# Design review: a minibinder for a NatK-like histidine kinase domain

The target was the sensor histidine kinase NatK-like C-terminal domain-containing protein from Faecalibacillus intestinalis.

Target sequence: MIDIQEALIYLKRIDDSSKNKDDFVNTGNTVISSILNYFIKNALSKGVSVDYSIKIPEEISIEPFDISRILINVLQNSIEAIEKCSNDKYLDIKMKYDKNILYIMVKNTYNSTITKIDGNLLTTKKDKRNHGIGIQSIKNSVDKYDGTMEYIYDDRYFKTYIMLYLK

Starting binder (67 residues): MKKTYEQLSKKQKRQVKQFAIVAKWYLEEYLEALSSGESSEEEVENALQNLLIFLEIFKNFLEKIMN

Predicted starting complex, target first:
Amino acid sequence: MIDIQEALIYLKRIDDSSKNKDDFVNTGNTVISSILNYFIKNALSKGVSVDYSIKIPEEISIEPFDISRILINVLQNSIEAIEKCSNDKYLDIKMKYDKNILYIMVKNTYNSTITKIDGNLLTTKKDKRNHGIGIQSIKNSVDKYDGTMEYIYDDRYFKTYIMLYLK
Amino acid sequence: MKKTYEQLSKKQKRQVKQFAIVAKWYLEEYLEALSSGESSEEEVENALQNLLIFLEIFKNFLEKIMN
Repeated sequence: MIDIQEALIYLKRIDDSSKNKDDFVNTGNTVISSILNYFIKNALSKGVSVDYSIKIPEEISIEPFDISRILINVLQNSIEAIEKCSNDKYLDIKMKYDKNILYIMVKNTYNSTITKIDGNLLTTKKDKRNHGIGIQSIKNSVDKYDGTMEYIYDDRYFKTYIMLYLK
Repeated sequence: MKKTYEQLSKKQKRQVKQFAIVAKWYLEEYLEALSSGESSEEEVENALQNLLIFLEIFKNFLEKIMN
């Protein structure tokens, strides 16, 4: 039925196509781009509809670990929330830099009927005592840059807004 | 043919060092969580998860520039 040689050629073409999908964002900031591309790929592989708009200069004065900690924790929490939805799976990632302020907005669908929302929003991990270290890590990095972190949600969407004052 | 580290450009070598420094910070956070008498099991698990995620990101970057 299937020619082994044709199957190998087909698998090679699929592999090459997957590699091309790994370059969704190219901001000139390699750490940020690599993190965003990892999570965009991860979301797409799970059937999530993904939008993104990243408008930042190549050089911004934020330590790579601080921005990594913010992005990984926010985006991982978003993916976990989306995974609890049965069919409405959406992720929107926006970053903008203007006048020494870095703006980050992450919007995701979530299951509002099973999600408990309190001071540690989207910490629906099995922690009945609200001991989410990811949220504290985000707050620590935001505070270092005199920034703010705000949550806005309705029955369908959960939005995280972060502002960092660089320099 | 894959490249070795020595064949990378000066800019690429700086990028690799930047990823390595971030990985070191994640490893240190995990080790602190392990050694702390105050850390919960969830805190240890979260620190490990973040380390492993970033290491995969770093690995993907290395594969991209060394291929």

All structures and binding effects here were computed rather than measured, so however plausible, they remain predictions.

## Around the target's S68 and N73

The first candidate carried Y26L, in the binder's first helix. The tyrosine had rested against the target's F65 and S68, hydrogen bonding to the S68 side chain and the backbone of S68 and R69. The short version: likely worse binding. Leucine kept only the F65 contact, probably because it lacked the ring's reach and hydroxyl. The starting sequence remained the working design.

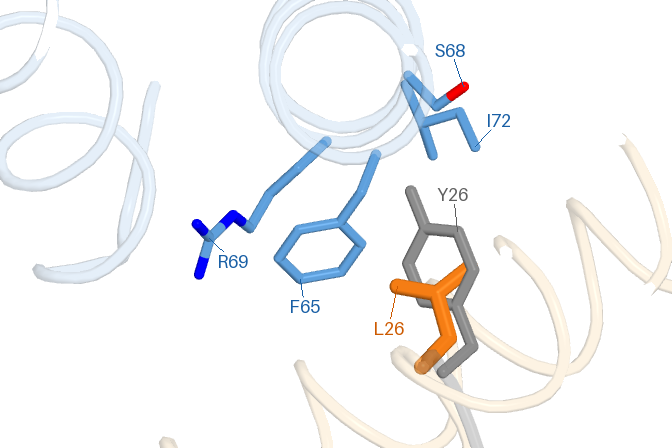
Y26L beside the target's F65, S68, R69 and I72, with the old side chain gray, the new one orange and target residues blue. Here and below, any dashes link polar atoms that lie close in one sampled model; the text goes by what most predictions agree on, which may be fewer bonds.

N50L, in the second helix, replaced an asparagine that hydrogen bonded to the target's N73. The change likely made a tighter binder, and it entered the working design. Leucine lay against N73, while the binder's I57 gained contact with the target's I72 and its Q49 lost contact with the target's Q76. Nonpolar burial may have been worth more here than a hydrogen bond competing with water.

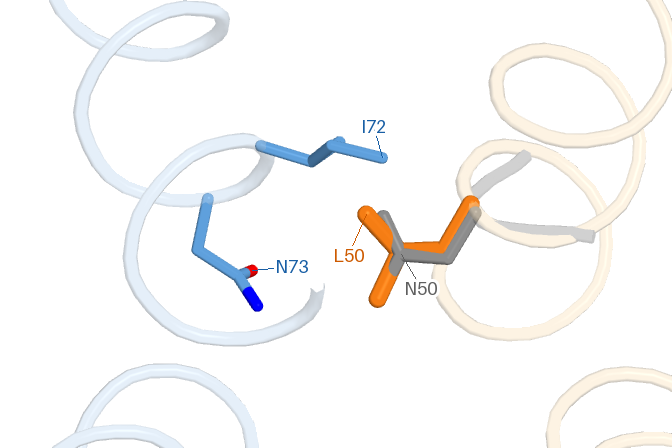
N50L with the target's I72 and N73.

## The target's V31 patch and I133

F19A removed a first-helix ring that covered the target's T30, V31 and S34. In the model, this appeared to compromise binding severely. Alanine made no lasting contact, suggesting that the patch needed a large side chain to cover it.

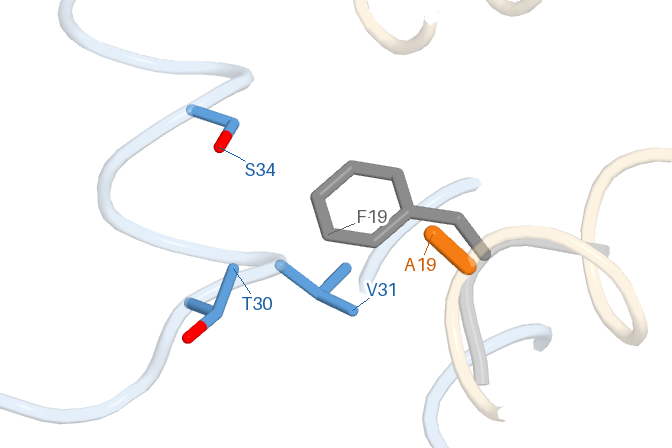
F19A with the target's T30, V31 and S34.

E43L changed a second-helix glutamate that had no consistent target contact in the working design. Predicted binding was essentially unchanged, so E43 stayed. Leucine did reach the target's I133, but that contact was perhaps too exposed to add much.

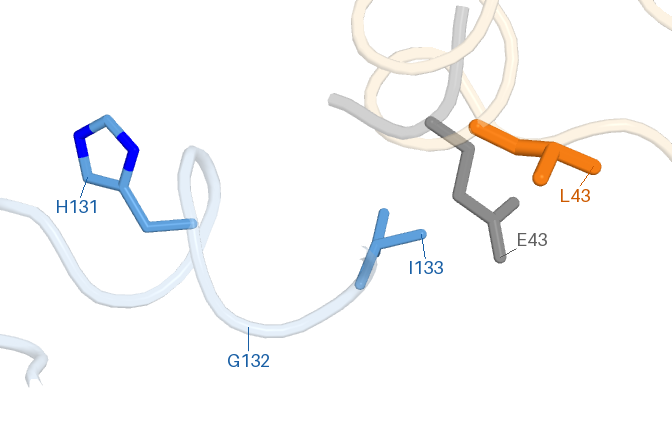
E43L near the target's H131, G132 and I133.

## The target's Y38 pocket and the polar contacts of helix 1

I53K put lysine in the second helix where isoleucine had nestled among the target's Y38, F39, I72 and Q76. The forecast was much worse binding. Lysine still touched the first three and hydrogen bonded to Q76, and the binder's E56 gained a hydrogen bond to Y38. Those bonds probably could not repay the cost of placing a charge in a largely nonpolar pocket.

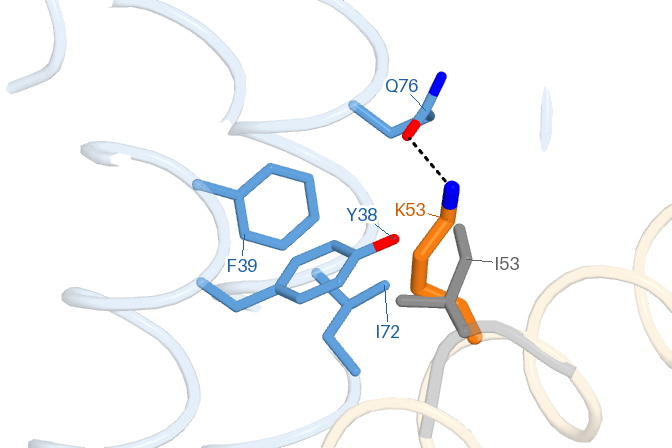
I53K among the target's Y38, F39, I72 and Q76.

I53Y tried an aromatic ring in place of the same isoleucine. It likely made a far looser binder than the working design. Tyrosine retained all four neighbours and added a hydrogen bond to Q76, so the contacts alone did not explain the result. The rigid ring may have fitted poorly.

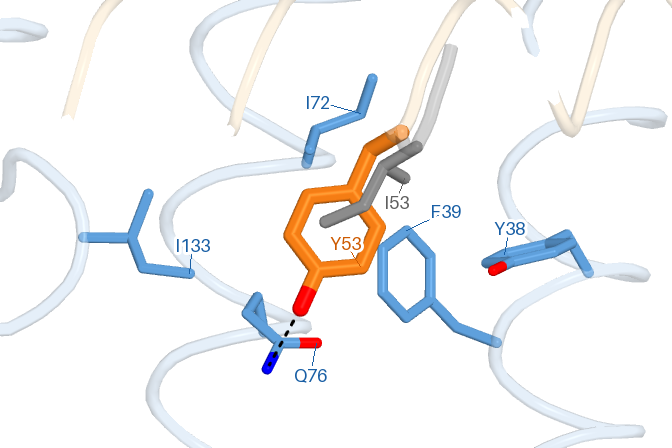
I53Y with the target's Y38, F39, I72, Q76 and I133.

I53F offered that pocket the ring without its hydroxyl. The computation pointed to a large loss of binding. Phenylalanine touched Y38, I72 and Q76 but missed F39, and the binder's L50 came away from the target's N73. Taken with tyrosine, this suggested a problem of bulk or shape rather than polarity alone.

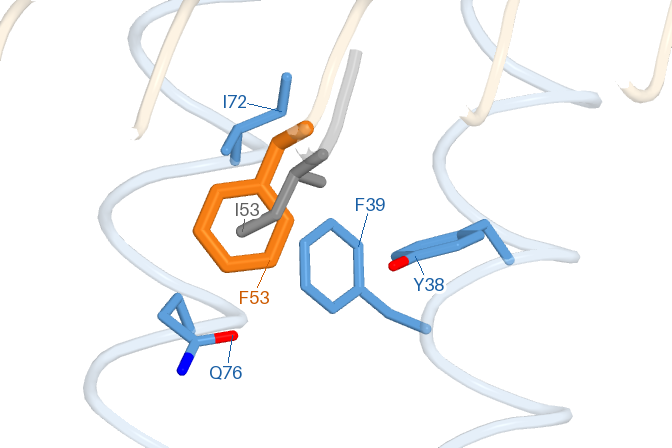
I53F with the target's Y38, F39, I72 and Q76.

E29Q neutralized a first-helix glutamate that touched the target's F65 and formed a salt bridge with its R69. Binding-wise, the variant was predicted to be about the same, and E29 was retained. Glutamine held neither contact, and the binder's E42 came near the target's like-charged D127. The salt bridge was presumably worth little, as is common on wet protein surfaces.

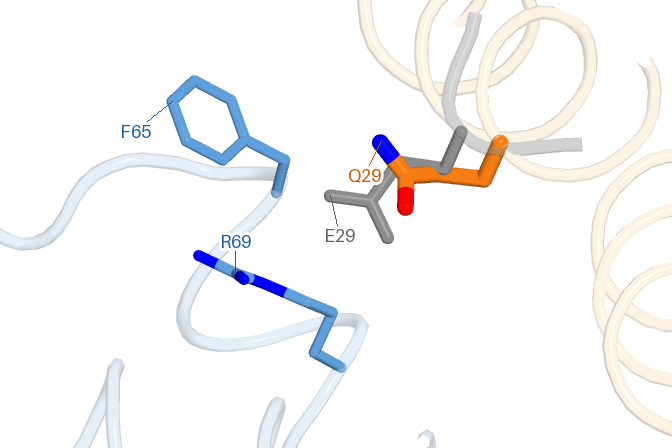
E29Q near the target's F65 and R69.

I53V shortened the isoleucine between the target's Y38, F39, I72 and Q76 by one carbon. In brief, binding was likely worse. Valine reached only Y38 and I72, apparently underfilling the pocket. That cost less than lysine or either ring had, but isoleucine stayed in the working design.

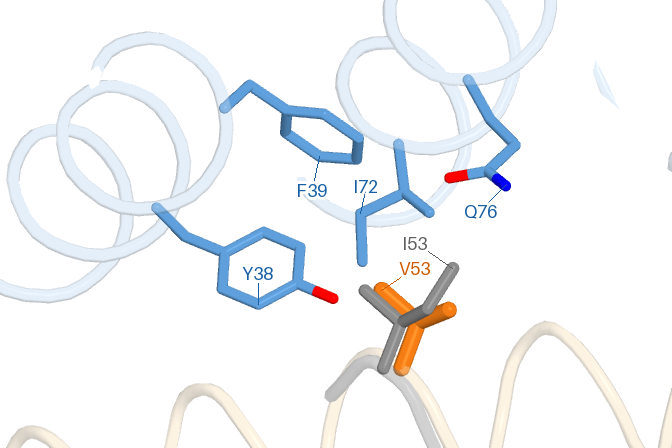
I53V with the target's Y38, F39, I72 and Q76.

K11N replaced a first-helix lysine that only grazed the target's E58 in the working design. The change likely left the binder neither tighter nor looser, and it was not carried forward. Asparagine found no regular partner and the binder shifted on the target, but the lysine's marginal contact seemed dispensable.

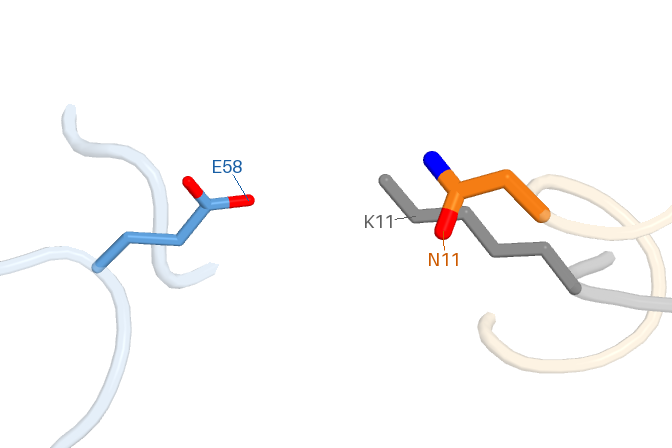
K11N near the target's E58.

## Along the target's F65

W25L exchanged a first-helix tryptophan that leaned on the target's F65 for a smaller side chain. In the model it appeared to boost binding, and it joined N50L in the working design. Leucine also leaned on F65, so the contacts did not account for the gain. It may have fitted more easily, or favored the helix more than tryptophan did.

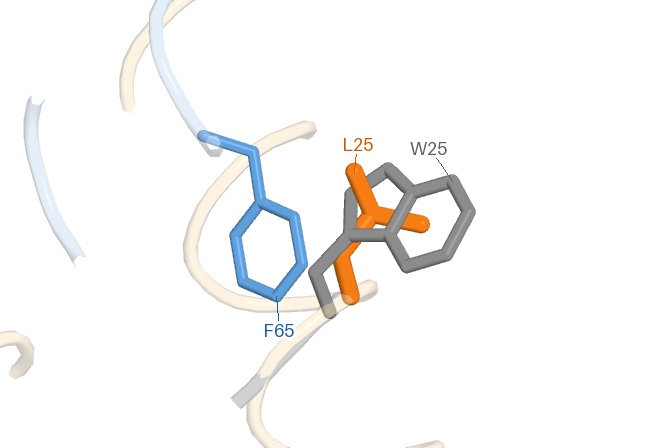
W25L beside the target's F65.

Y26R changed the neighbouring tyrosine, which now lay against the target's F65, S68 and R69 and hydrogen bonded to S68 and the R69 backbone. Predicted binding was heavily impaired. Arginine touched F65 and R69 and hydrogen bonded to S68 and the F65 backbone, while the binder's N46, L50 and F54 gained contacts. However, it brought a positive charge close to R69, and repulsion plus the loss of the ring probably outweighed those additions.

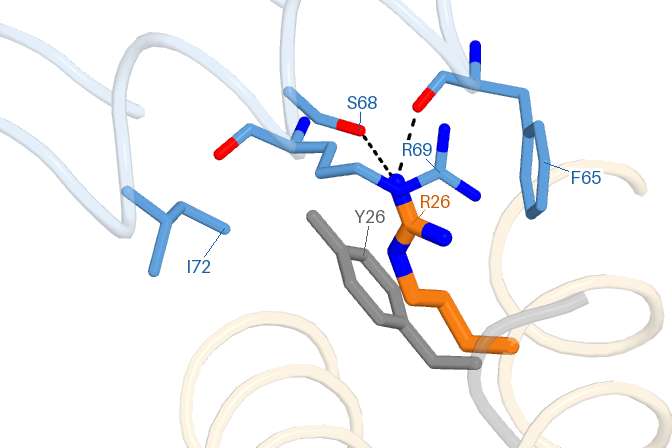
Y26R with the target's F65, S68, R69 and I72.

Y26Q substituted a neutral polar side chain for that tyrosine and its contacts with the target's F65, S68 and R69. The upshot was likely much worse binding. Glutamine touched only F65 and restored neither hydrogen bond. Together, the three substitutions suggested that this site wanted both a broad ring and a well-placed hydroxyl.

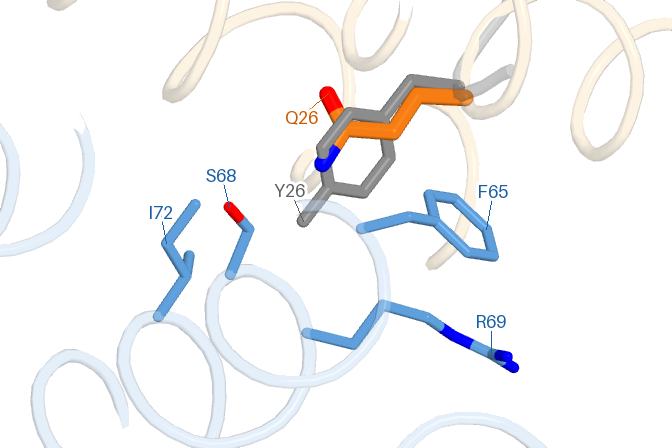
Y26Q with the target's F65, S68, R69 and I72.

## Around the target's T30 and I72

F61P put proline in the second helix, where phenylalanine had rested on the target's T30. This likely made a far looser binder. Proline only brushed the target's S34, and the binder shifted: its F58 met the target's V31 and S34, its F19 lost both, and its I53 left the target's Y38. Proline lacks the backbone NH that a helix needs, so distortion may have mattered as much as the missing ring.

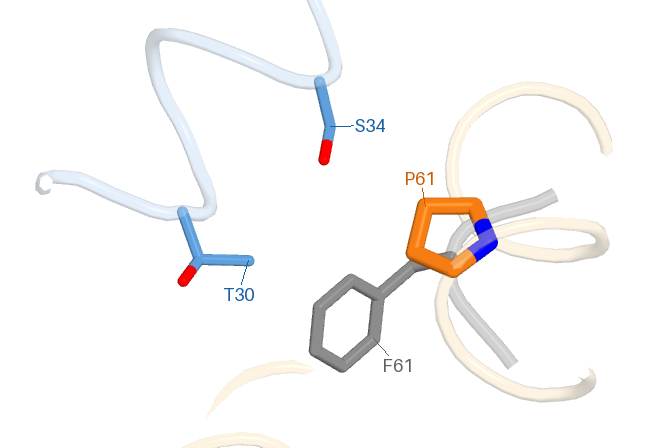
F61P near the target's T30 and S34.

Q15R replaced a first-helix glutamine that lay against the target's T30 and hydrogen bonded to it. Computationally, it appeared to weaken binding, so Q15 stayed. Arginine preserved both interactions and added a salt bridge to the target's E58, leaving the loss unexplained by contacts. Confining a long, charged side chain may have cost more than the bridge returned.

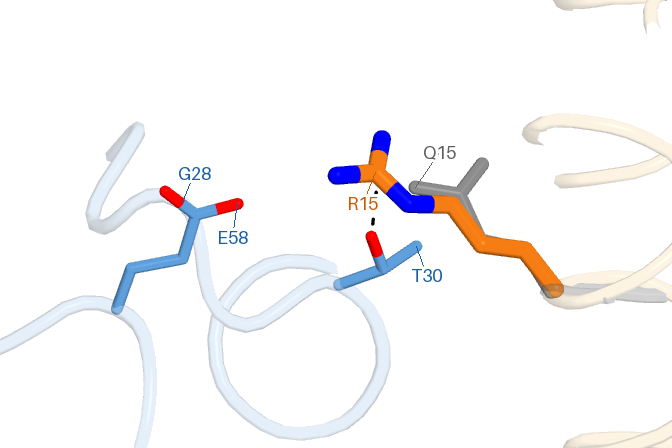
Q15R with the target's G28, T30 and E58.

F54K swapped a second-helix phenylalanine touching the target's I72 for lysine. Binding was predicted to be severely impaired. The candidate could not be placed reliably on the target, so its contacts were unknown. A charge at this nonpolar site plausibly disrupted the interface or the packing between the binder's helices.

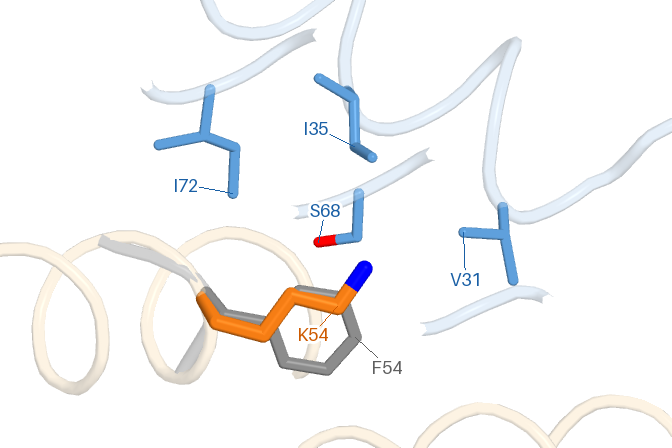
F54K, overlaid on the working design's pose, with the target's V31, I35, S68 and I72.

## The resulting interface

The best design combined W25L and N50L. It was predicted to bind far better than the starting sequence, and its interface was modelled with confidence.

Final binder: MKKTYEQLSKKQKRQVKQFAIVAKLYLEEYLEALSSGESSEEEVENALQLLLIFLEIFKNFLEKIMN

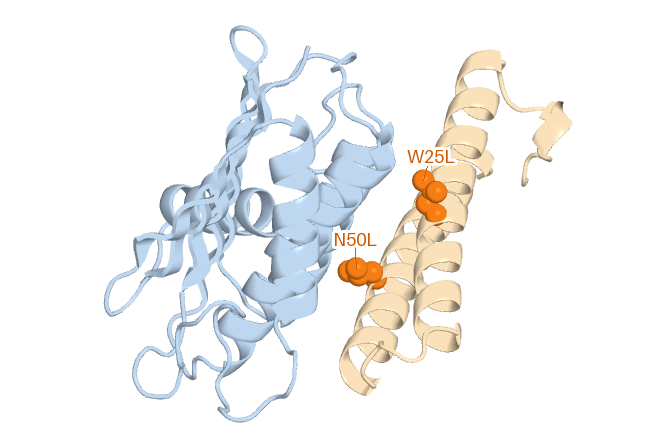
The whole final complex, with the target pale blue, the binder pale orange and the changed side chains L25 and L50 as orange spheres.

The predictions favored well-fitted, mostly nonpolar side chains on both binder helices. In the first, F19 covered the target's T30, V31 and S34, while Y26 supplied a ring and hydrogen bonds at the target's F65, S68 and R69. Leucine was preferred to tryptophan at binder position 25, beside F65.

In the second helix, the predictions favored leucine at position 50 by the target's I72 and N73, isoleucine at 53 in the Y38 pocket, and phenylalanine over lysine at 54 against I72. The binder's I57 and F61 extended this face toward the target's S34 and T30, although I57 was never varied and F61 was compared only with proline.

Changes at binder positions 11, 29 and 43 made little predicted difference, and glutamine was favored over arginine at 15. The predictions argued against charges at 26, 53 or 54, rings or a shorter side chain at 53, stripping the ring from 19 or 26, and proline at 61. They favored preserving the fit of these side chains over adding hydrogen bonds or salt bridges.